# An antibody Fv against a Bacteroidota HIT family protein

The starting design is an antibody Fv, with a heavy chain (HC) and a light chain (LC), that has no reliably predicted placement on its target, a HIT family protein from Bacteroidota. All structures and binding outcomes here are computed, not measured.

Target sequence: MASIFTKIINGEIPSYKIAENDQYIAILDAFPLVEGHVLVIPKQEVDKIFDLDKETYSGLMDFAYDIAKAIEKAIPCLRVGVAVVGLEVPHVHVHLVPLNSMDDINFKNPKLQLDSTQMYVIAEKIKSSL

Starting design: VH: QVQLVQSGAEVKKPGASVKVSCKASGYPFTDLNIHWVRQAPGQGLEYMGWINPENGRTNYAQKFQGRVTMTRDTSISTVYMEVRRLRSDDTAVYYCATGFYYIDVWGQGTLVTVSS VL: DIVMTQSPSSLSASVGDRVTITCRASQNVEIWLHWYQHEPGKAPKLLIYAASRLQGGVTSRFSGSGSGTDFTLTISTLQPEDFATYYCLQGFSSPQTFGGGTKVDIK

Folding the sequences together gives this model.
Amino acid sequence: MASIFTKIINGEIPSYKIAENDQYIAILDAFPLVEGHVLVIPKQEVDKIFDLDKETYSGLMDFAYDIAKAIEKAIPCLRVGVAVVGLEVPHVHVHLVPLNSMDDINFKNPKLQLDSTQMYVIAEKIKSSL
Amino acid sequence: QVQLVQSGAEVKKPGASVKVSCKASGYPFTDLNIHWVRQAPGQGLEYMGWINPENGRTNYAQKFQGRVTMTRDTSISTVYMEVRRLRSDDTAVYYCATGFYYIDVWGQGTLVTVSS
Amino acid sequence: DIVMTQSPSSLSASVGDRVTITCRASQNVEIWLHWYQHEPGKAPKLLIYAASRLQGGVTSRFSGSGSGTDFTLTISTLQPEDFATYYCLQGFSSPQTFGGGTKVDIK
Repeated sequence: MASIFTKIINGEIPSYKIAENDQYIAILDAFPLVEGHVLVIPKQEVDKIFDLDKETYSGLMDFAYDIAKAIEKAIPCLRVGVAVVGLEVPHVHVHLVPLNSMDDINFKNPKLQLDSTQMYVIAEKIKSSL
Repeated sequence: QVQLVQSGAEVKKPGASVKVSCKASGYPFTDLNIHWVRQAPGQGLEYMGWINPENGRTNYAQKFQGRVTMTRDTSISTVYMEVRRLRSDDTAVYYCATGFYYIDVWGQGTLVTVSS
Repeated sequence: DIVMTQSPSSLSASVGDRVTITCRASQNVEIWLHWYQHEPGKAPKLLIYAASRLQGGVTSRFSGSGSGTDFTLTISTLQPEDFATYYCLQGFSSPQTFGGGTKVDIK
């Protein structure tokens, strides 16, 4: 059964897209820890990040770098944190999290509840900074 | 403030068709799928399907395949849901709904009554 | 289609009671299960999304838990305004599918 991210990539489930190319997609996290929490995802469905071949892995991180720079411009933060976990969804995704404290990247925290208008504003801010 | 506004109540005879409209506002229209859900009197909520307004792709629940058609007009930010060959058990309130990742905004509902 | 089995189909409880409603999916839906409250004459209202996340503006008396195939909606302290029918919806696989609903009557 295809992962939730493959369904998003195929247009079955809509997302707040930040950027996309033939190999990678960046979207707002559906359950953001903070405003501007972005997921960077290879279109190839691989469970574990270190099971990617090095070329795909390197390209994923290059894509993430560009997205992180845009987030830093668009979202007030001290820096953008980077994390890969992957225990809930068996499809590689890199978390890009705007940080103002160490606790901002605590996956046990309650997630933000943003409505679609708020999510659109956030996505447009980041996109316009690319 | 995503908002969905549906067309008004309809009364139809068995064998006819009904086309319910759902006008979206408060967001870029092609960015969200529009779902349709109905509830017949005394029954639970029943999922009918979705349309992707960007490309017109649809998915219908098996029960409705062949009788339901969903379309969109991007110039007026509106989707349409048509049920053909109406039967009395198609009497229901029909809702359009939308959201990212999960449905969180609903139209007000459209009562369709099928009676002779 | 993924079949959602919701139980009980109805229940009666007193104000102040703890109420538990369950949903079982015929296939793994991960966390993509949502809970809705539906009152006659109104559109459904989202309470809980992604199994356990409380929708903005919804009272914290509502909570959700579970993943995979087994899910629970809990009302910690039932209030008179909680009279309604509750539905689970899986949003993991197309077509999405509702559970059969649970009508909650206040004694």

Numbering runs sequentially along each chain. Each design adds one mutation to the parent sequence, meaning the best so far, and is compared with it.

## CDR-H3 and CDR-L2

True or false: HC p.Tyr101Arg, at a CDR-H3 position with no established contacts, weakens modelled binding?

Prediction: True, it becomes weaker. The placement stays uncertain, so no contact explains the cost of trading an aromatic ring for a positive charge.

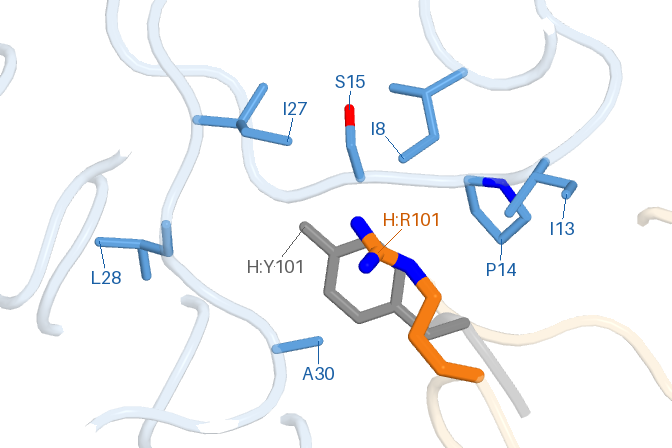
HC p.Tyr101Arg, with the old side chain gray, the new one orange and target residues, including Ile8, Pro14 and Leu28, blue. Only one of the repeated predictions is pictured each time, with dashes for its possible hydrogen bonds; the text counts only contacts that most of the models share.

HC p.Gly99Asn adds a side chain in CDR-H3, where the glycine's partners are also unknown. Does it help, hurt or make no difference?

Prediction: It hurts. The Fv still finds no definite site. The loop may need glycine's flexibility or small size.

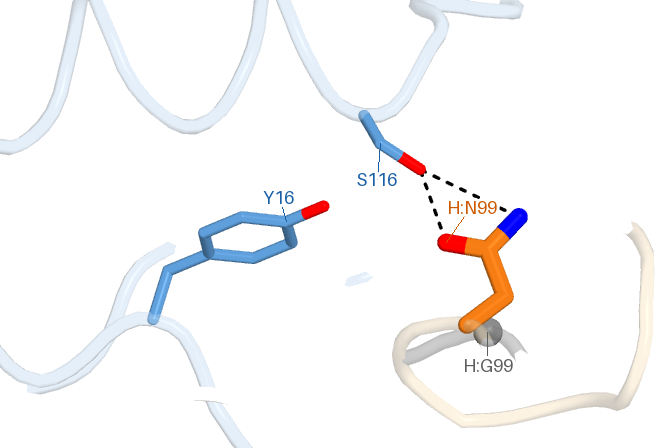
HC p.Gly99Asn with target Tyr16 and Ser116.

Would LC p.Arg53Phe, replacing a CDR-L2 arginine with no assignable contacts, be preferred over the parent sequence?

Prediction: Yes, it is expected to bind far better, and the mutation is carried forward. The Fv now takes a well-defined position, with LC Phe53 against target Phe31 and Lys111. A ring plausibly suits both the aromatic neighbour and lysine's hydrocarbon stem, whereas arginine could repel the lysine's charge.

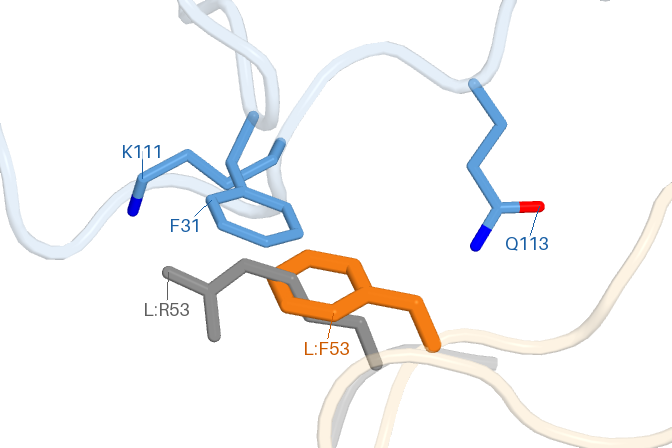
LC p.Arg53Phe with target Phe31, Lys111 and Gln113.

## CDR-H1, CDR-L3 and CDR-H3

HC Asp31 in CDR-H1 only grazes target Pro14 and Tyr120. Can HC p.Asp31Glu out-bind the parent sequence?

Prediction: No, it falls far short. The placement becomes unreliable although the charge is unchanged, suggesting that the added length fits poorly.

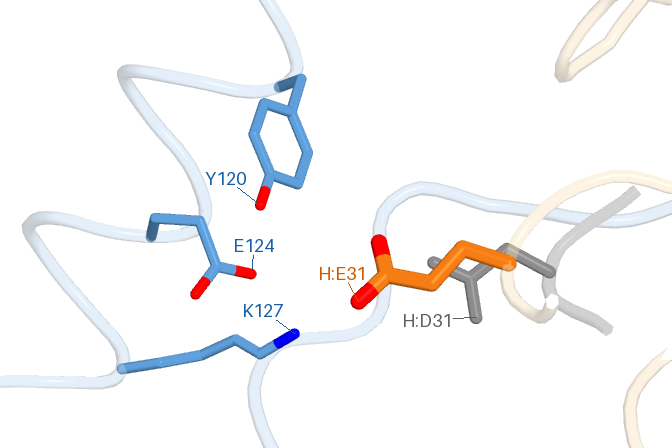
HC p.Asp31Glu with target Tyr120, Glu124 and Lys127.

Hypothetically, would HC p.Asp31Ser, at that same lightly touching position, make binding worse or better?

Prediction: Much worse. Again no clear arrangement emerges. Since neither a longer acid nor a small neutral residue serves, aspartate's shape and charge may both matter, though its sparse contacts do not show why.

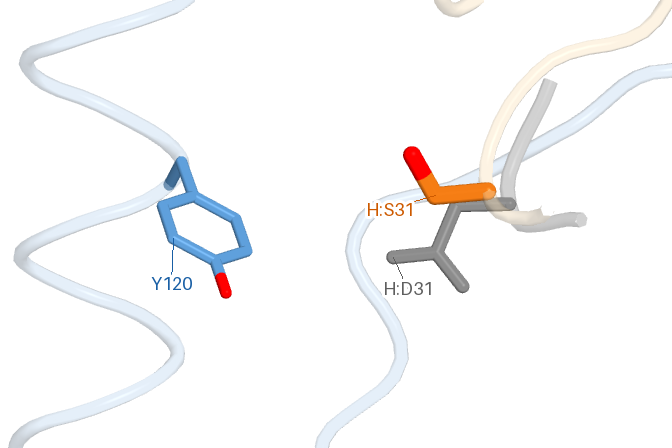
HC p.Asp31Ser with target Tyr120.

LC Phe92 in CDR-L3 rests on target Met1 and Ile4, and its backbone hydrogen-bonds to target Lys7. True or false: LC p.Phe92Ser weakens modelled binding?

Prediction: True, and by a wide margin. The Fv loses its defined position, probably because serine is too small and polar to cover this hydrophobic patch.

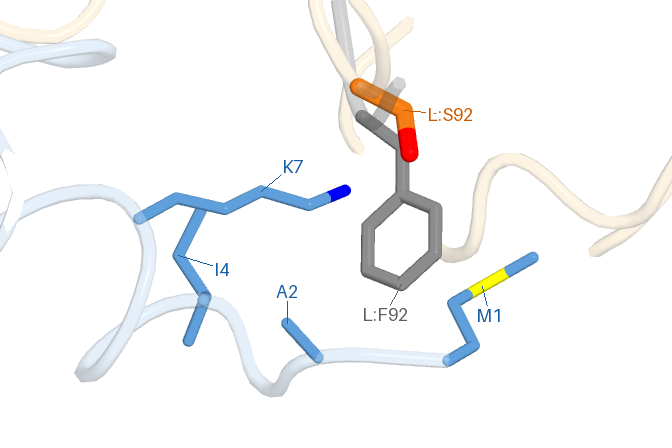
LC p.Phe92Ser with target Met1, Ala2, Ile4 and Lys7.

HC Phe100 in CDR-H3 lies against target Pro14, Ser15 and Tyr16. Is HC p.Phe100Tyr helpful, harmful or neutral?

Prediction: It helps greatly and joins the parent sequence. HC Tyr100 keeps the packing with target Ser15 and Tyr16 but not Pro14. No hydrogen bond to the target appears for the added hydroxyl, so the contacts leave the gain unexplained.

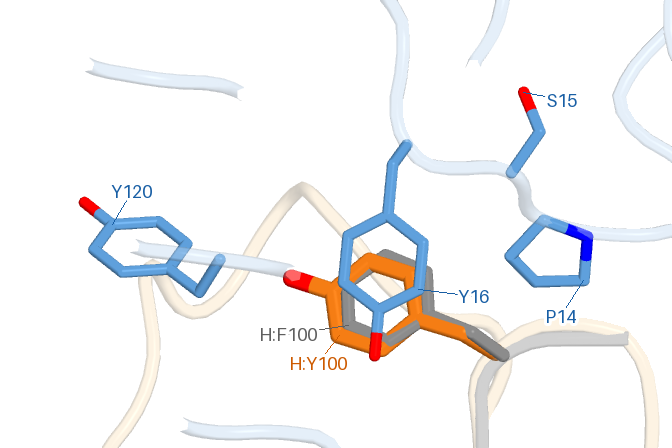
HC p.Phe100Tyr with target Pro14, Ser15, Tyr16 and Tyr120.

HC Tyr101 now nestles among target Ile8, Ser15, Tyr16 and Ala30. It hydrogen-bonds to the backbone of target Leu28 and pairs backbone to backbone with target Pro14. Would HC p.Tyr101Met be preferred for engaging the target?

Prediction: No, the parent sequence is expected to bind far better. Methionine retains only the target Ala30 contact, and HC Asn33 stops packing against target Pro14. A flexible chain apparently cannot replace the broad ring and its hydroxyl.

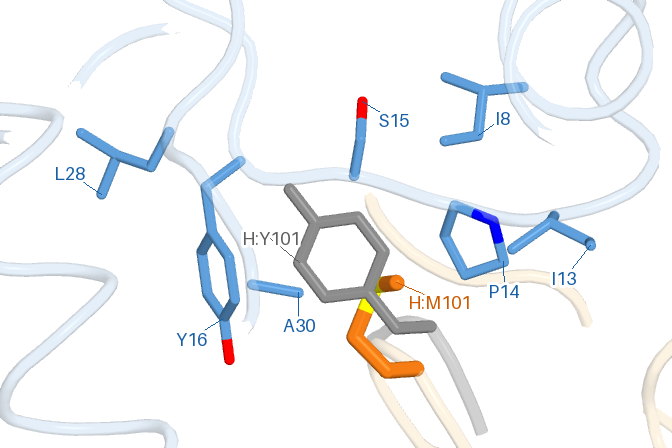
HC p.Tyr101Met with target Ile8, Pro14, Tyr16, Leu28 and Ala30.

LC Gly91 in CDR-L3 just brushes target Ile13. Can LC p.Gly91Pro out-bind the parent sequence?

Prediction: No, it trails by a long way. Proline makes no lasting target contact, and nearby LC Ser94 loses its packing and backbone hydrogen bond with target Glu12. The rigid residue probably reshapes the loop.

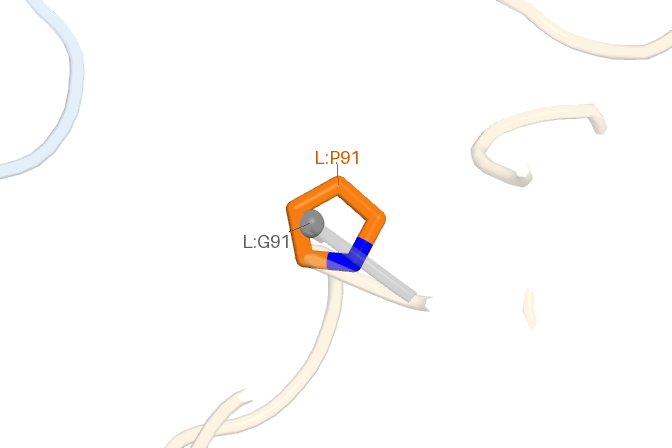
LC p.Gly91Pro, with no target residue close enough to draw.

## Around target Pro14 and Phe31

HC Asn33 in CDR-H1 hydrogen-bonds to the backbone of target Gly11 and Glu12 and leans on target Pro14. Would HC p.Asn33Lys make computed binding worse or better?

Prediction: Far worse. Lysine keeps both bonds but lies against target Glu12 instead of Pro14. Meanwhile HC Trp50 loses its packing against that glutamate, and LC Ser94 its hydrogen bonds to it. The longer side chain seems to displace the glutamate's other partners.

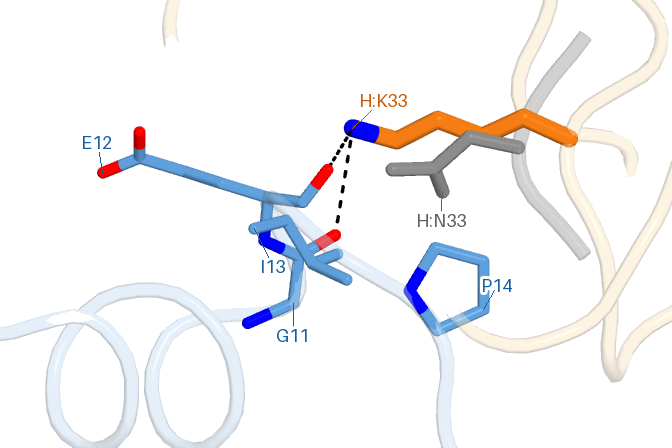
HC p.Asn33Lys with target Gly11, Glu12, Ile13 and Pro14.

LC Phe53 sits against target Phe31 and Lys111. True or false: LC p.Phe53His makes the Fv a weaker binder?

Prediction: False; modelled binding barely shifts, and phenylalanine stays. Histidine meets the same two residues, suggesting that a flat ring matters more here than strong hydrophobicity.

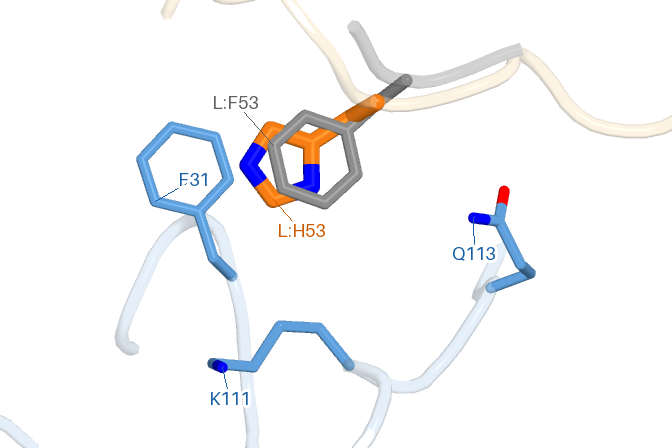
LC p.Phe53His with target Phe31, Lys111 and Gln113.

HC p.Asn33Tyr replaces the amide that bonds to target Gly11 and Glu12. How does it rate: helpful, harmful or neutral?

Prediction: Very harmful. The Fv can no longer be placed with confidence. Together with the lysine result, this suggests a space suited to a compact polar side chain.

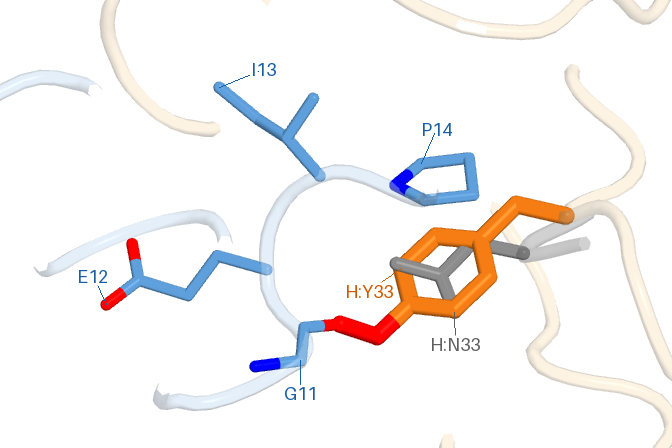
HC p.Asn33Tyr with target Gly11, Glu12, Ile13 and Pro14.

Would HC p.Tyr101Pro, replacing the tyrosine bonded to target Pro14 and Leu28, be preferred over the parent sequence?

Prediction: No, the parent's computed binding is far better. No dependable complex forms. Proline lacks both the aromatic ring and a backbone amide hydrogen, so it likely disrupts packing and backbone pairing together.

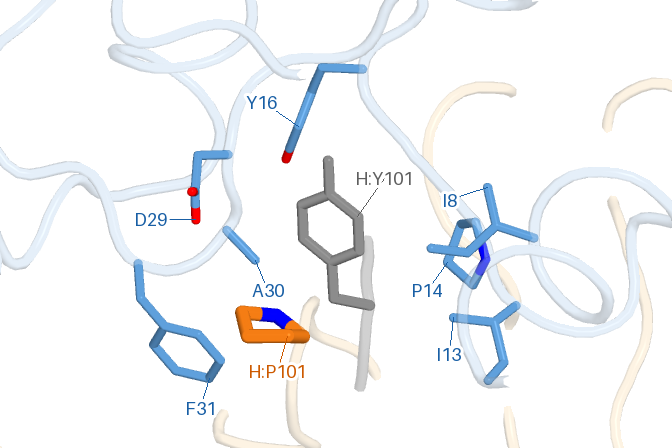
HC p.Tyr101Pro with target Ile8, Pro14, Tyr16 and Ala30.

Can HC p.Tyr101Leu, exchanging the ring among target Ile8, Ser15, Tyr16 and Ala30 for a branched hydrocarbon, out-bind the parent sequence?

Prediction: No, it falls far behind. Its position on the target is unresolved. As with methionine, hydrophobicity alone appears insufficient without tyrosine's shape and hydrogen bonding.

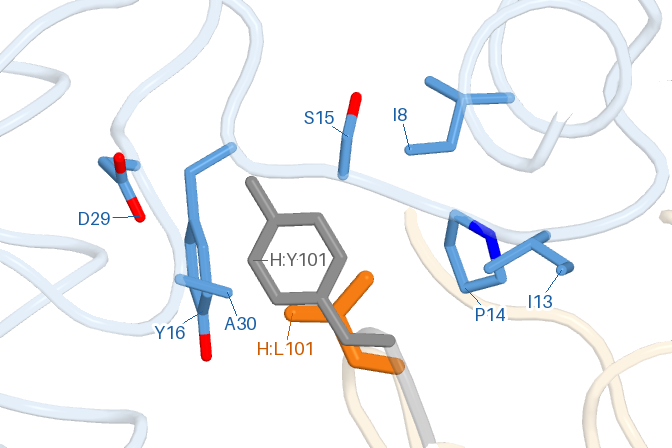
HC p.Tyr101Leu with target Ile8, Ser15, Tyr16 and Ala30.

## Around target Tyr120, Ala30 and Gln113

HC Pro28 in CDR-H1 rests on target Tyr120. Hypothetically, would HC p.Pro28Ala make binding worse or better?

Prediction: Neither, so proline stays. Alanine only skims target Tyr120, implying that close packing here contributes little.

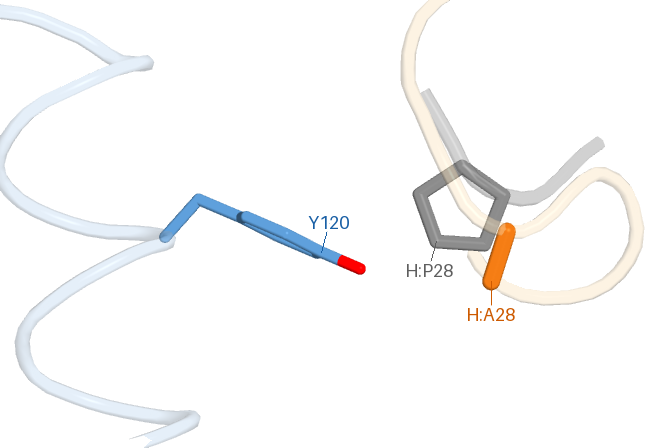
HC p.Pro28Ala with target Tyr120.

HC Tyr102 in CDR-H3 has no consistent contact with the target. True or false: HC p.Tyr102Trp weakens modelled binding?

Prediction: False, it becomes stronger, and the mutation is kept. HC Trp102 reaches target Ala30 and Phe31. Its larger ring system probably spans a gap that tyrosine leaves open.

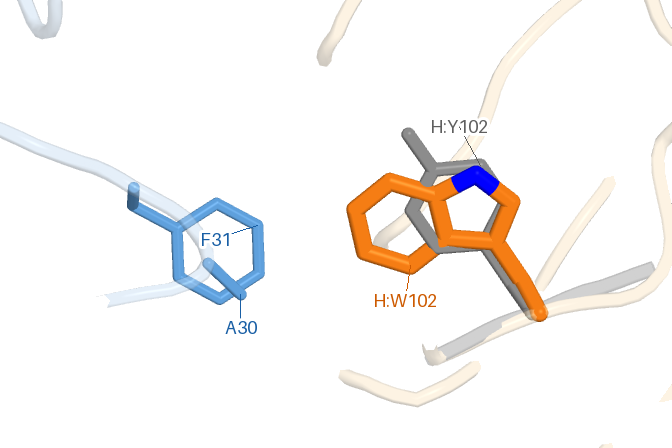
HC p.Tyr102Trp with target Ala30 and Phe31.

LC Leu54 in CDR-L2 makes glancing contact with target Gln113. Does LC p.Leu54His help, hurt or count as neutral?

Prediction: Neutral, and leucine remains. Histidine touches target Gln113 just as lightly, as might be expected at a tolerant edge of the interface.

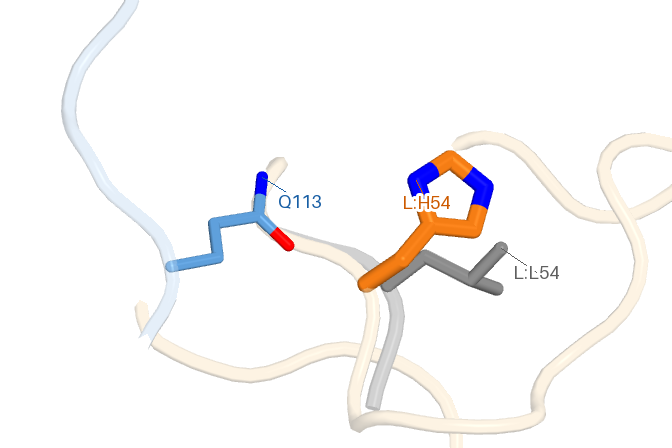
LC p.Leu54His with target Gln113.

## The whole interface

The best design combines LC p.Arg53Phe, HC p.Phe100Tyr and HC p.Tyr102Trp. It has a confidently modelled interface and is predicted to bind far better than the starting design.

Final sequence: VH: QVQLVQSGAEVKKPGASVKVSCKASGYPFTDLNIHWVRQAPGQGLEYMGWINPENGRTNYAQKFQGRVTMTRDTSISTVYMEVRRLRSDDTAVYYCATGYYWIDVWGQGTLVTVSS VL: DIVMTQSPSSLSASVGDRVTITCRASQNVEIWLHWYQHEPGKAPKLLIYAASFLQGGVTSRFSGSGSGTDFTLTISTLQPEDFATYYCLQGFSSPQTFGGGTKVDIK

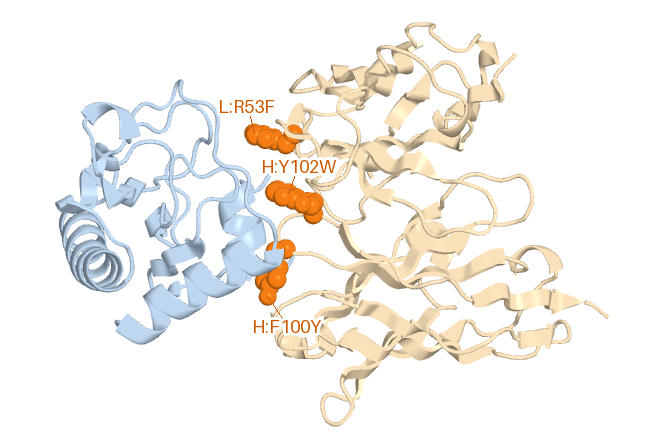
The final complex, with the target pale blue, the binder pale orange and the side chains that differ from the start as orange spheres.

The predictions favor an aromatic CDR-H3. Tyrosine at HC 101 combines broad packing with hydrogen bonds to the target backbone, and outperforms arginine, methionine, proline and leucine. Beside it, tyrosine is preferred at HC 100, over target Ser15 and Tyr16, and tryptophan at HC 102, over target Ala30 and Phe31.

On the light chain, they favor phenylalanine at LC 92 for target Met1 and Ile4, and a flat ring, phenylalanine or histidine, at LC 53. That ring joins LC Ile31, Trp32, Tyr49 and Ala50 around target Phe31.

The favored polar contacts use a compact asparagine at HC 33 to bond with the backbone of target Gly11 and Glu12, leaving that glutamate available to HC Trp50 and LC Ser94.

The predictions argue against bulky residues at HC 33, arginine at LC 53 and serine at LC 92. They also favor keeping HC Asp31, HC Gly99 and LC Gly91, despite their scant direct contact with the target, while HC 28 and LC 54 each tolerate the one substitution tried.